A phenylalanine on a helix of the target, a DUF3211 domain-containing protein from Sulfolobaceae, lies at the middle of this binding site. Leucines, a proline and a tyrosine continue the hydrophobic surface along the helix, and a neighbouring stretch of strand and loop widens it. The binder is an 81-residue minibinder that meets this surface mainly with its first and third helices.

Target sequence: MMKVEKEIKTNQDIDVVMTIFSDPAFTIPQIFPGIASIKCIEPEIFEAEGKFLAFSYKVKGRVYKGVDEVRIIYDSDRGNGILYIRKKDNNTLQIILEHDNKLTAFLGKPYVSSNLDRLAENIDEIIRLERIKRKI

Starting binder sequence: DPQFDGLDMDLWRKLITIALMVIIEFYAAGEKHTRTRFIRLFKRDFMRKAKAIGLDPDTSDRWAQRSAEFTADDMENVKPN

Modelled complex:
């Protein structure tokens, strides 16, 4: 099991941040490399397609909302995993990705880490724009 | 893996590209190998490609070893010793 983790500081309202991250149509393209399309069959169930290192891949998953945590449990043709999004405090979001296929995880880790770094560097602007789009 | 922390993104992309090229070559060949033989042959081919584009040999060797190990675990044509 490979694990990629990032703590992200934000000045945005953390409860609004958690709400936005509970939408897989927002979250999955932010974290998974090369996502080309995503469809929500139900608000909490998604299917996505992407291309990673010249290989097409498909991801299916379900969002589970808790008190201070969003879990996204996913299956893919490149392995399965769990994405955790946690409110650590009023200014800190923690993102953890666990993936079971060791080869895919090893090859993909730098790209996921890069996406998380970009997200952390730009989180306040990204959330601001999402709030405007969603009128929240 | 701490030994790879701090590598820049351009180096990561090159190492991953080489790993994929070697992986594809072994899948296309379809030959059966013991784990020890597979790792040796994988690393040989990996290091040849890494040298051809001037990558650091110590970093390349460590990456080649891990890539070979994970690929050996993933391929059905690689058998235990």
């Amino acid at each position: 099991m490979m694990k990629v983790e990032k703590e992200i500081k934000t000045n945005q309202d953390i409860d609004v941040v958690m709400t936005i991250f509970s939408d897989p149509a927002f979250t999955i393209p932010q974290i998974f490399p090369g996502i080309a399309s995503i469809k929500c069959i139900e608000p909490e169930i998604f299917e996505a397609e992407g291309k990673f290192l010249a290989f097409s891949y498909k991801v299916k998953g379900r969002v589970y909302k808790g008190v201070d945590e969003v879990r996204i449990i996913y299956d893919s043709d490149r392995g399965n995993g769990i994405l955790y999004i946690r409110k650590k405090d009023n200014n800190t979001l923690q993102i953890i990705l666990e993936h079971d296929n060791k080869l895919t995880a090893f090859l993909g880790k730098p790209y996921v880490s890069s996406n998380l770094d970009r997200l952390a560097e730009n989180i306040d602007e990204i959330i601001r724009l999402e709030r405007i789009k969603r009128k929240i | 893996d701490p030994q790879f922390d701090g590598l820049d993104m351009d180096l990561w992309r090159k190492l991953i590209t080489i790993a994929l090229m070697v992986i594809i070559e072994f899948y296309a060949a379809g030959e059966k190998h013991t784990r020890t033989r597979f790792i040796r042959l994988f690393k040989r081919d990996f290091m040849r490609k890494a040298k051809a584009i001037g990558l650091d040999p110590d970093t390349s060797d460590r990456w080649a070893q891990r890539s070979a190990e994970f690929t050996a675990d993933d391929m059905e044509n690689v058998k235990p010793n």

All structures and effects on binding described here come from computation, and only experiments could confirm them. Each variant is built on the running best and compared with it, beginning with the starting design.

Variant 1 replaces A with F at position 19, in helix 1, where the alanine only grazes target L107. This is predicted to impair binding severely, and the design is left as it was. The variant cannot be placed reliably on the target, but a plausible explanation is that a phenyl ring needs more room than this position offers.

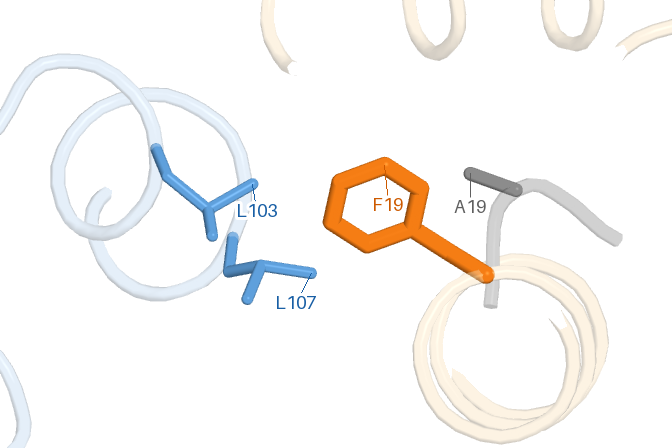
A to F at position 19 near target L103 and L107, with the old side chain gray, the new one orange and target residues blue. Throughout, dashed lines are the polar contacts of just the one model drawn; only those that persist from model to model count as bonds in the text.

In variant 2 the replacement is F to M at position 70, in helix 3, whose ring rests against target K102, L103 and F106. It is expected to hurt and is not kept. No dependable model of the complex emerges. A flexible methionine may fill this spot less firmly than a ring or a branched side chain.

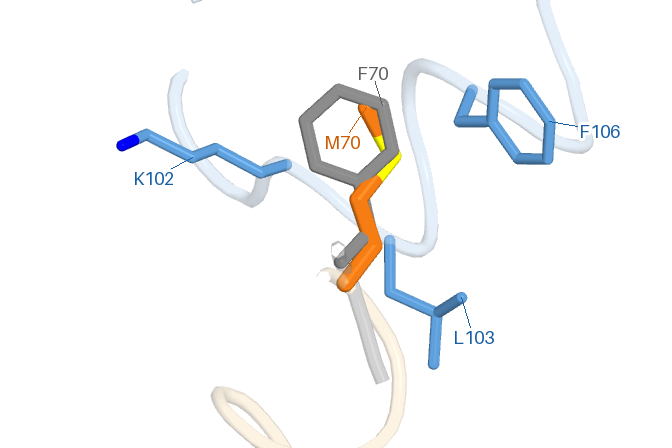
F to M at position 70, with target K102, L103 and F106.

Variant 3 changes W to F at position 63, a helix 3 residue lying against target F106. The modelled interface improves greatly, and this becomes the running best. F63 keeps the contact with F106 and adds target L107, which binder L20 now reaches too. The smaller ring probably lets both binder helices settle more snugly around the target helix.

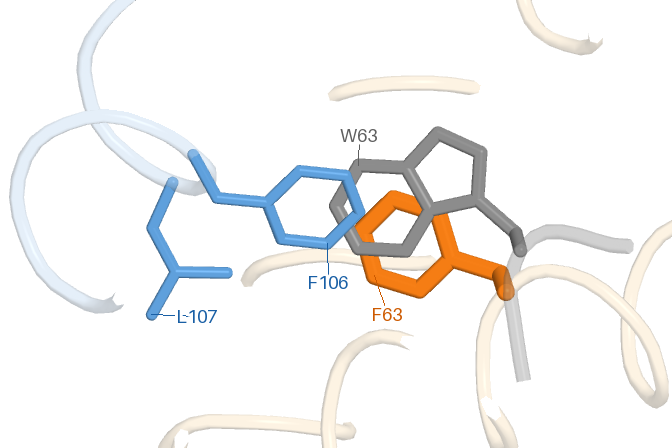
W to F at position 63, beside target F106 and L107.

Variant 4 makes two replacements in helix 1: W to M at position 12, which contacts target P110, and R to V at position 13, which contacts target Y111. Predicted binding is essentially unchanged, so neither is retained. M12 still covers P110, V13 hardly reaches Y111, and binder D1 gains contact with target F106. In this background, methionine seems able to stand in for the tryptophan.

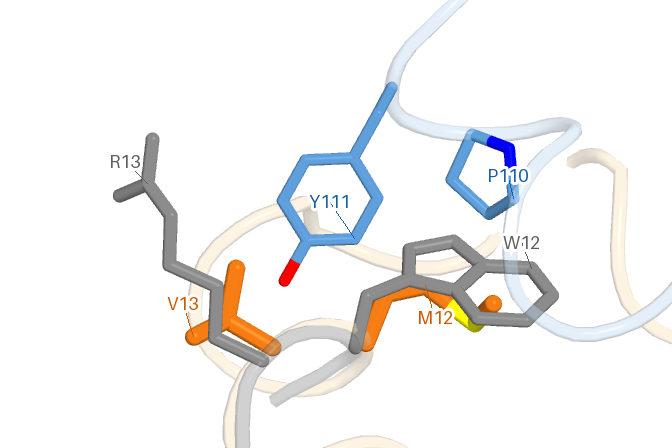
W to M at position 12 and R to V at position 13, with target P110 and Y111.

Variant 5 combines R to A at position 13 with I to D at position 24, both in helix 1. The arginine lies against target Y111 and the isoleucine against target F55. The pair is expected to help, and both enter the running best. A13 only brushes target L53 and Y111, D24 only brushes F55, and binder M9 picks up target S114. These mostly lighter contacts do not explain the gain, and neither replacement can be credited alone.

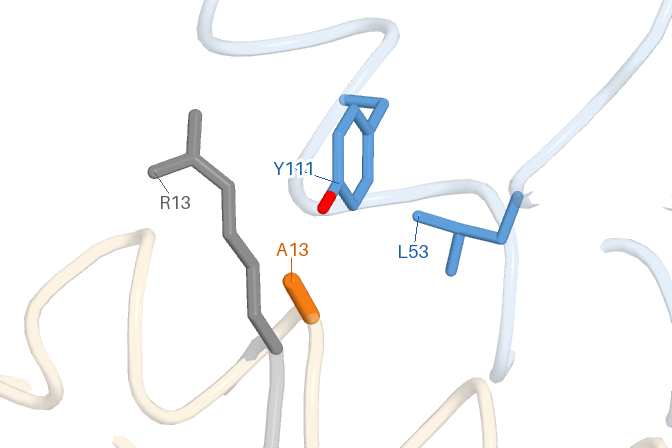
R to A at position 13, near target L53 and Y111.

Variant 6 tries F to W at position 70, over target K102, L103 and F106. By the model it is far less likely to bind, and F70 stays. Tryptophan meets the same target residues, but binder D74 loses its packing against L103. The larger ring may push this end of helix 3 out of place even while keeping its own partners.

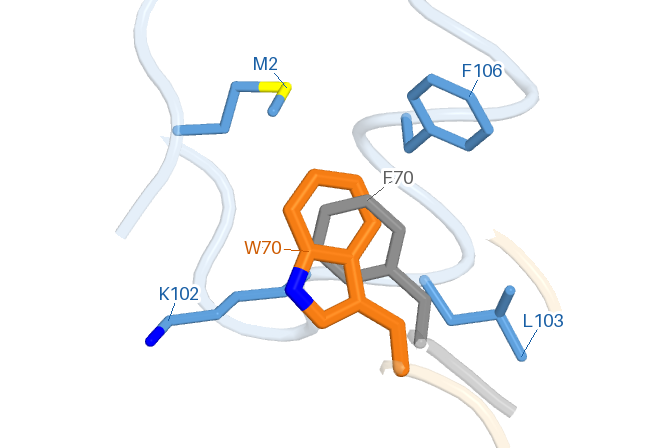
F to W at position 70, among target M2, K102, L103 and F106.

Variant 7 pairs M to Y at position 9 with F to L at position 70. M9, in helix 1, contacts target Y111 and S114, while F70 covers target K102, L103 and F106. The modelled interface deteriorates sharply, and the pair is dropped. L70 keeps the ring's partners and binder D1 reaches F106, but Y9 loses Y111 and only skims S114. That loss may be the main cost, although the two effects are not separated.

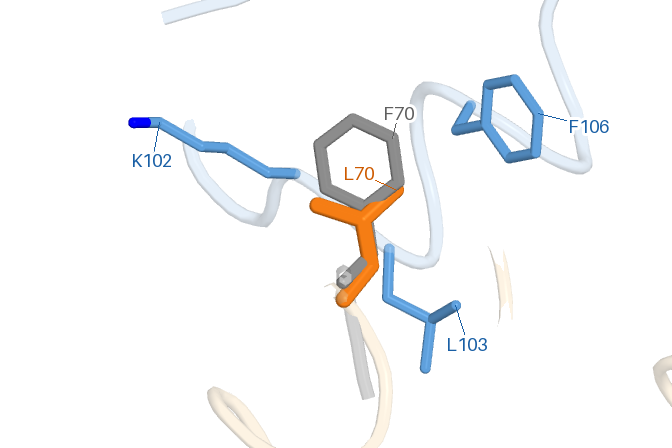
F to L at position 70, with target K102, L103 and F106.

Variant 8 carries W to A at position 12 and D to H at position 74. The tryptophan sits on target P110, and the aspartate, in helix 3, hydrogen-bonds to target N101 and touches L103. A much weaker binder is expected, and the running best stands. The bound arrangement is too uncertain to read contacts from. Removing a large hydrophobic group and altering a hydrogen-bond partner could each contribute.

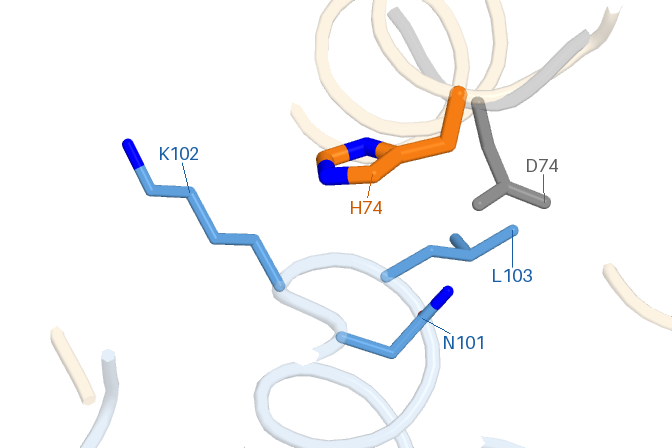
D to H at position 74, laid onto the earlier design's pose, with target N101, K102 and L103.

Variant 9 changes L to F at position 20, in helix 1 against target F52, F55 and L107, and R to L at position 66, in helix 3 against target F106. Together they are predicted to impair binding greatly, so neither is kept. L66 still meets F106, but F20 loses F52. Binder I23 and D74 come away from target L103, and M9 from target S114. Binder W12 gains target F106, Y111 and a hydrogen bond to the L107 backbone, evidently without compensating. Extra bulk at position 20 may tilt the binder.

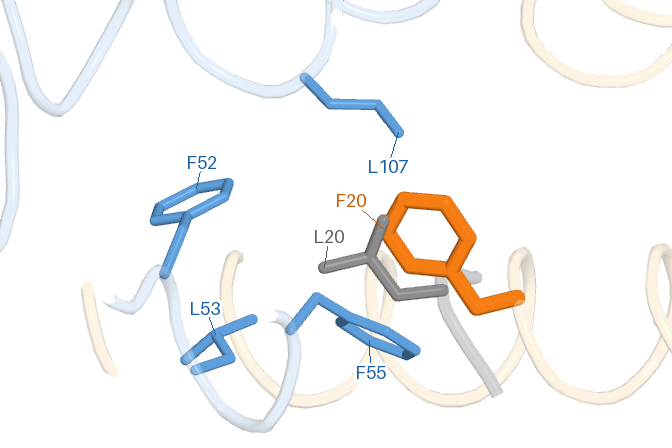
L to F at position 20, among target F52, L53, F55 and L107.

Variant 10 introduces T to E at position 17 and M to E at position 21, helix 1 residues that lightly touch target L53 and F55 respectively. This is expected to hurt badly and is set aside. Neither glutamate holds a lasting contact, and binder M9, L20 and D74 lose their packing on target S114, L107 and L103 respectively. Carboxylates are costly to shield from water, which may make them poor neighbours for this hydrophobic edge.

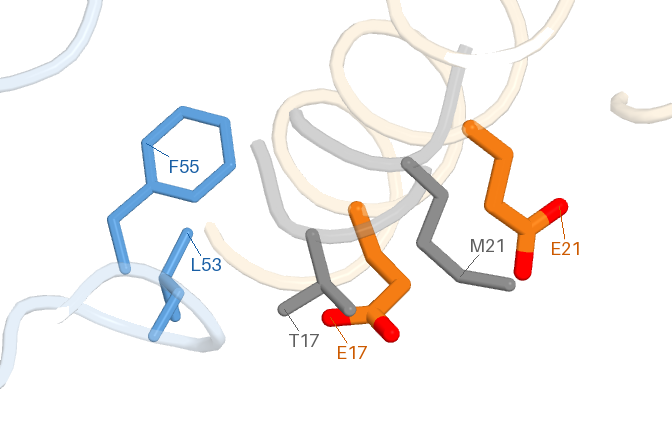
T to E at position 17 and M to E at position 21, near target L53 and F55.

In variant 11, T to E at position 17, at the fringe of target L53, accompanies F to G at position 70, on target K102, L103 and F106. The model makes binding far less likely, and both are discarded. E17 now packs against L53, but G70 only grazes K102 and L103. Binder W12 gains the same contacts as in variant 9, while M9 loses target S114 and D74 loses target L103. Glycine removes the ring and tends to destabilize helices, so it probably adds to any cost of the glutamate.

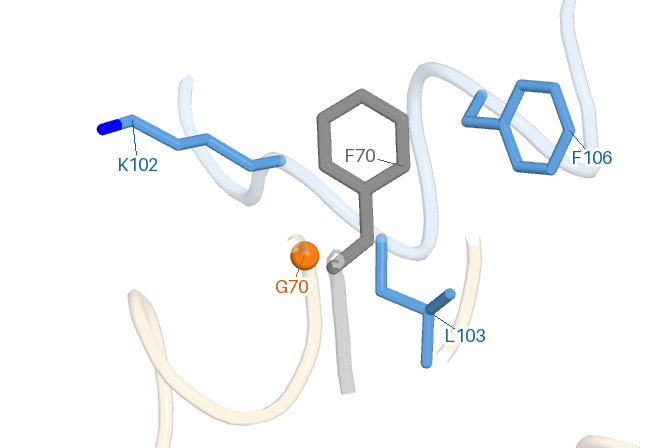
F to G at position 70, with target K102, L103 and F106.

Variant 12 alters two rings of helix 3: F to Y at position 63, which contacts target F106 and L107, and F to I at position 70, which contacts target K102, L103 and F106. The prediction is about level, leaving the running best in place. I70 keeps those partners, Y63 keeps only F106, and binder F4 loses F106. A branched hydrophobic residue appears tolerable at position 70, at least in this pairing.

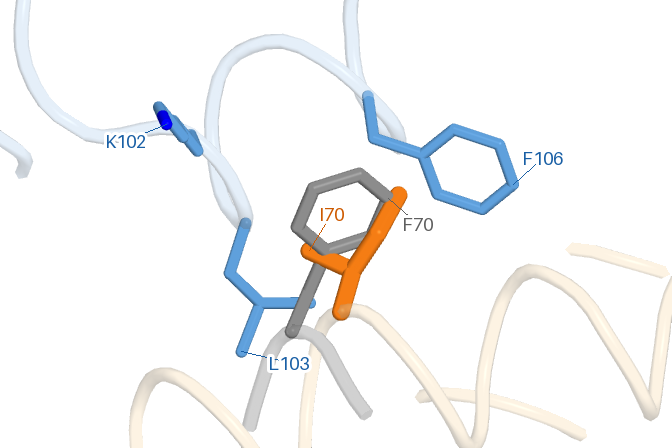
F to I at position 70, beside target K102, L103 and F106.

Variant 13 has M to L at position 9, which lies on target Y111 and S114, and T to E at position 17, just within reach of target L53. It is expected to be a far weaker binder and is not adopted. L9 packs against target P110 and Y111 and makes a backbone hydrogen bond to Y111, while E17 finds no stable partner. Binder W12 again gains the contacts seen in variant 9, but I16, L20 and I23 lose target Y111, L107 and L103 respectively. Gains early in helix 1 apparently cannot offset looser packing further along it.

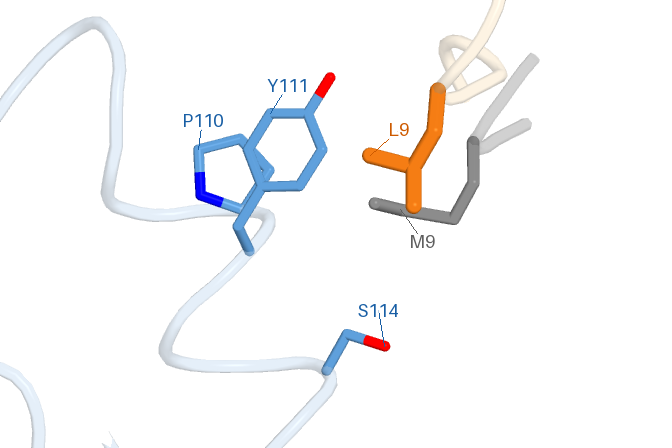
M to L at position 9, with target P110, Y111 and S114.

Variant 14 joins S to A at position 67 with F to L at position 70. The serine, in helix 3, skims target L103, F106 and L107, and the phenylalanine presses on target K102, L103 and F106. Modelled binding stays much the same, and neither is carried forward. A67 skims L103 and F106, L70 retains the ring's partners, and binder D74 loses its packing on L103. Leucine's tolerance here suggests that Y9 is the larger problem in variant 7.

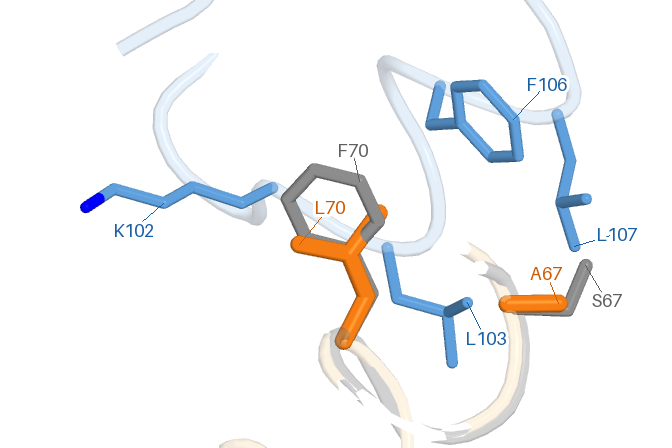
F to L at position 70 and S to A at position 67, with target K102, L103, F106 and L107.

Variant 15 combines F to R at position 4, a loop residue resting on target F106, with F to W at position 70, over target K102, L103 and F106. The combination is predicted to impair binding heavily and is rejected. It yields no trustworthy bound structure. Tryptophan is already unfavourable alone in variant 6, so the arginine's share is unknown.

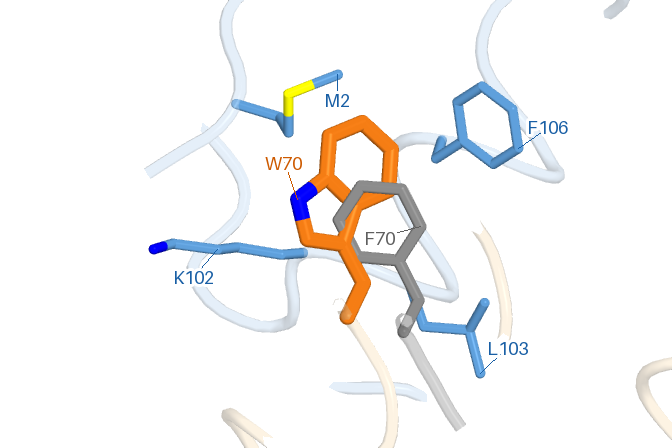
F to W at position 70, near target M2, K102, L103 and F106.

Variant 16 makes D to P at position 8, a loop residue with no persistent target contact, and I to A at position 16, in helix 1 against target F52, L53, L107 and Y111. This is predicted to improve binding and becomes the running best. P8 also stays off the target, and A16 packs only against L107. Binder W12 gains target F106 and L107 and a hydrogen bond to the L107 backbone, while M9 and D74 lose their packing on target S114 and L103. Alanine may make room for the tryptophan, and proline may steady the start of helix 1, but neither is tested alone.

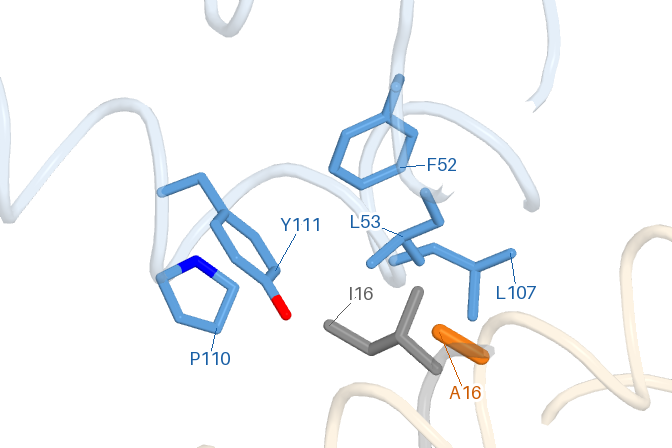
I to A at position 16, among target F52, L53, L107, P110 and Y111.

Variant 17 changes W to L at position 12 and M to S at position 21. The tryptophan now spans target F106, L107, P110 and Y111 and hydrogen-bonds to the L107 backbone, whereas the methionine merely brushes target F55. The modelled interface deteriorates, so both original residues stay. L12 scarcely reaches Y111, S21 still brushes F55, and binder D1 gains F106. The likeliest cost is the indole, whose broad face and hydrogen-bond donor leucine lacks.

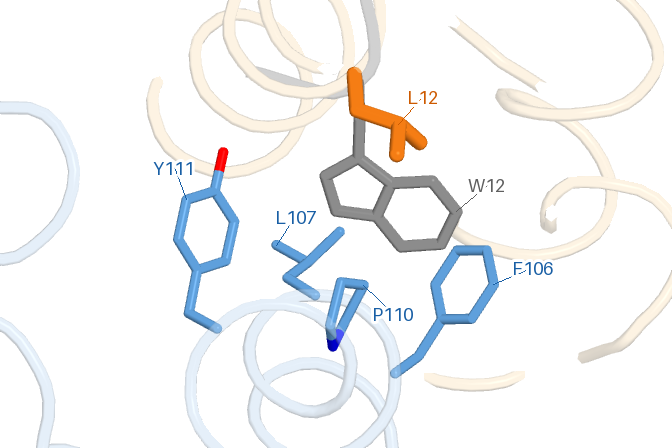
W to L at position 12, with target F106, L107, P110 and Y111.

Variant 18 couples A to V at position 13, in slight contact with target L53 and Y111, with R to N at position 66, which lies along target F106. It is much less likely to bind, by the model, and is not kept. V13 and binder L20 now pack against L53, N66 still meets F106, and binder M9 loses target P110. The contacts hardly account for so large a drop, though asparagine is shorter than arginine and less suited to a helix.

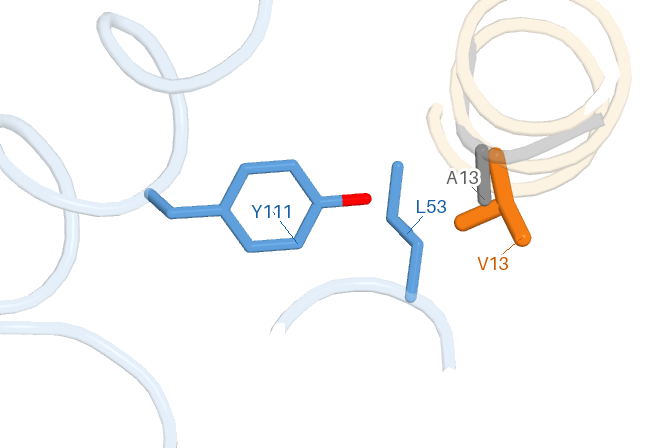
A to V at position 13, beside target L53 and Y111.

Variant 19 brings together W to R at position 12, which covers target F106, L107, P110 and Y111, and T to E at position 17, which grazes target L53 and F55. These are expected to hurt greatly, and the running best is unchanged. R12 keeps only P110 and lacks the hydrogen bond to the L107 backbone. E17 skims target L53, A54 and F55, and binder L20 loses target F52. Both replacements put charge beside hydrophobic surface, which probably explains the result.

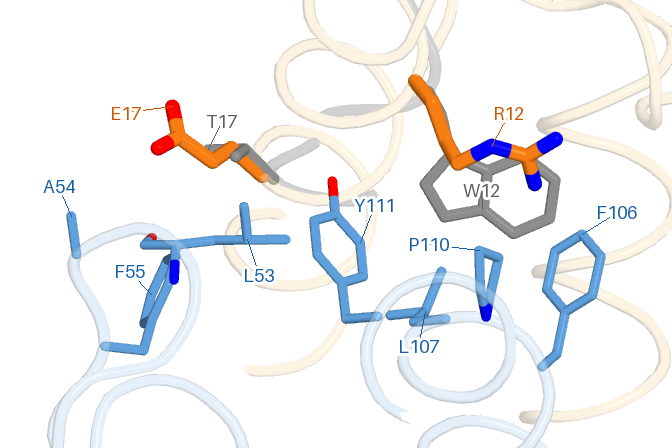
W to R at position 12 and T to E at position 17, with target L53, A54, F55, F106, L107, P110 and Y111.

The best design overall is variant 16, which differs from the start by P8, A13, A16, D24 and F63. Its interface is modelled with confidence, and it is expected to be a much stronger binder than the starting design.

Final binder sequence: DPQFDGLPMDLWAKLATIALMVIDEFYAAGEKHTRTRFIRLFKRDFMRKAKAIGLDPDTSDRFAQRSAEFTADDMENVKPN

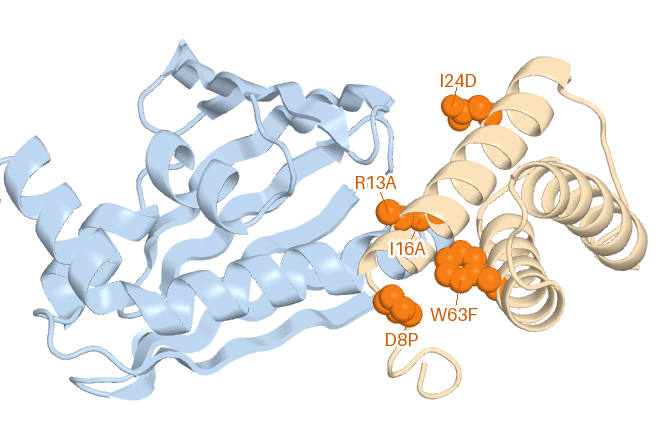
The whole final complex, with the target pale blue, the binder pale orange and the side chains that differ from the start as orange spheres.

The predictions favor a closely fitted hydrophobic face around target L103, F106 and L107. On binder helix 3, phenylalanine suits position 63 much better than tryptophan, the only gain traced to a single replacement. Position 70 also suits phenylalanine, with leucine or isoleucine tolerated in the pairings tried, and binder F4 and R66 help cover target F106. On helix 1, the favored arrangement has tryptophan at position 12 hydrogen-bonding to the target backbone, methionine at 9 on target P110 and Y111, and small residues at 13, 16 and 19. Binder L20 bridges target F52, F55 and L107, and I23 rests on target L103.

Acidic residues fit the final model where the target offers polar partners: binder D24 and D73 form salt bridges with target R78 and K102 respectively, and binder D74 hydrogen-bonds to target N101 and the backbone of K102 and L103. The predictions argue most directly against phenylalanine at binder position 19, tryptophan at 63 or 70, and methionine at 70. With less certainty, since these appear only in pairs, they also disfavor glutamate at 17, tyrosine at 9, phenylalanine at 20, glycine at 70, and alanine, leucine or arginine in place of W12.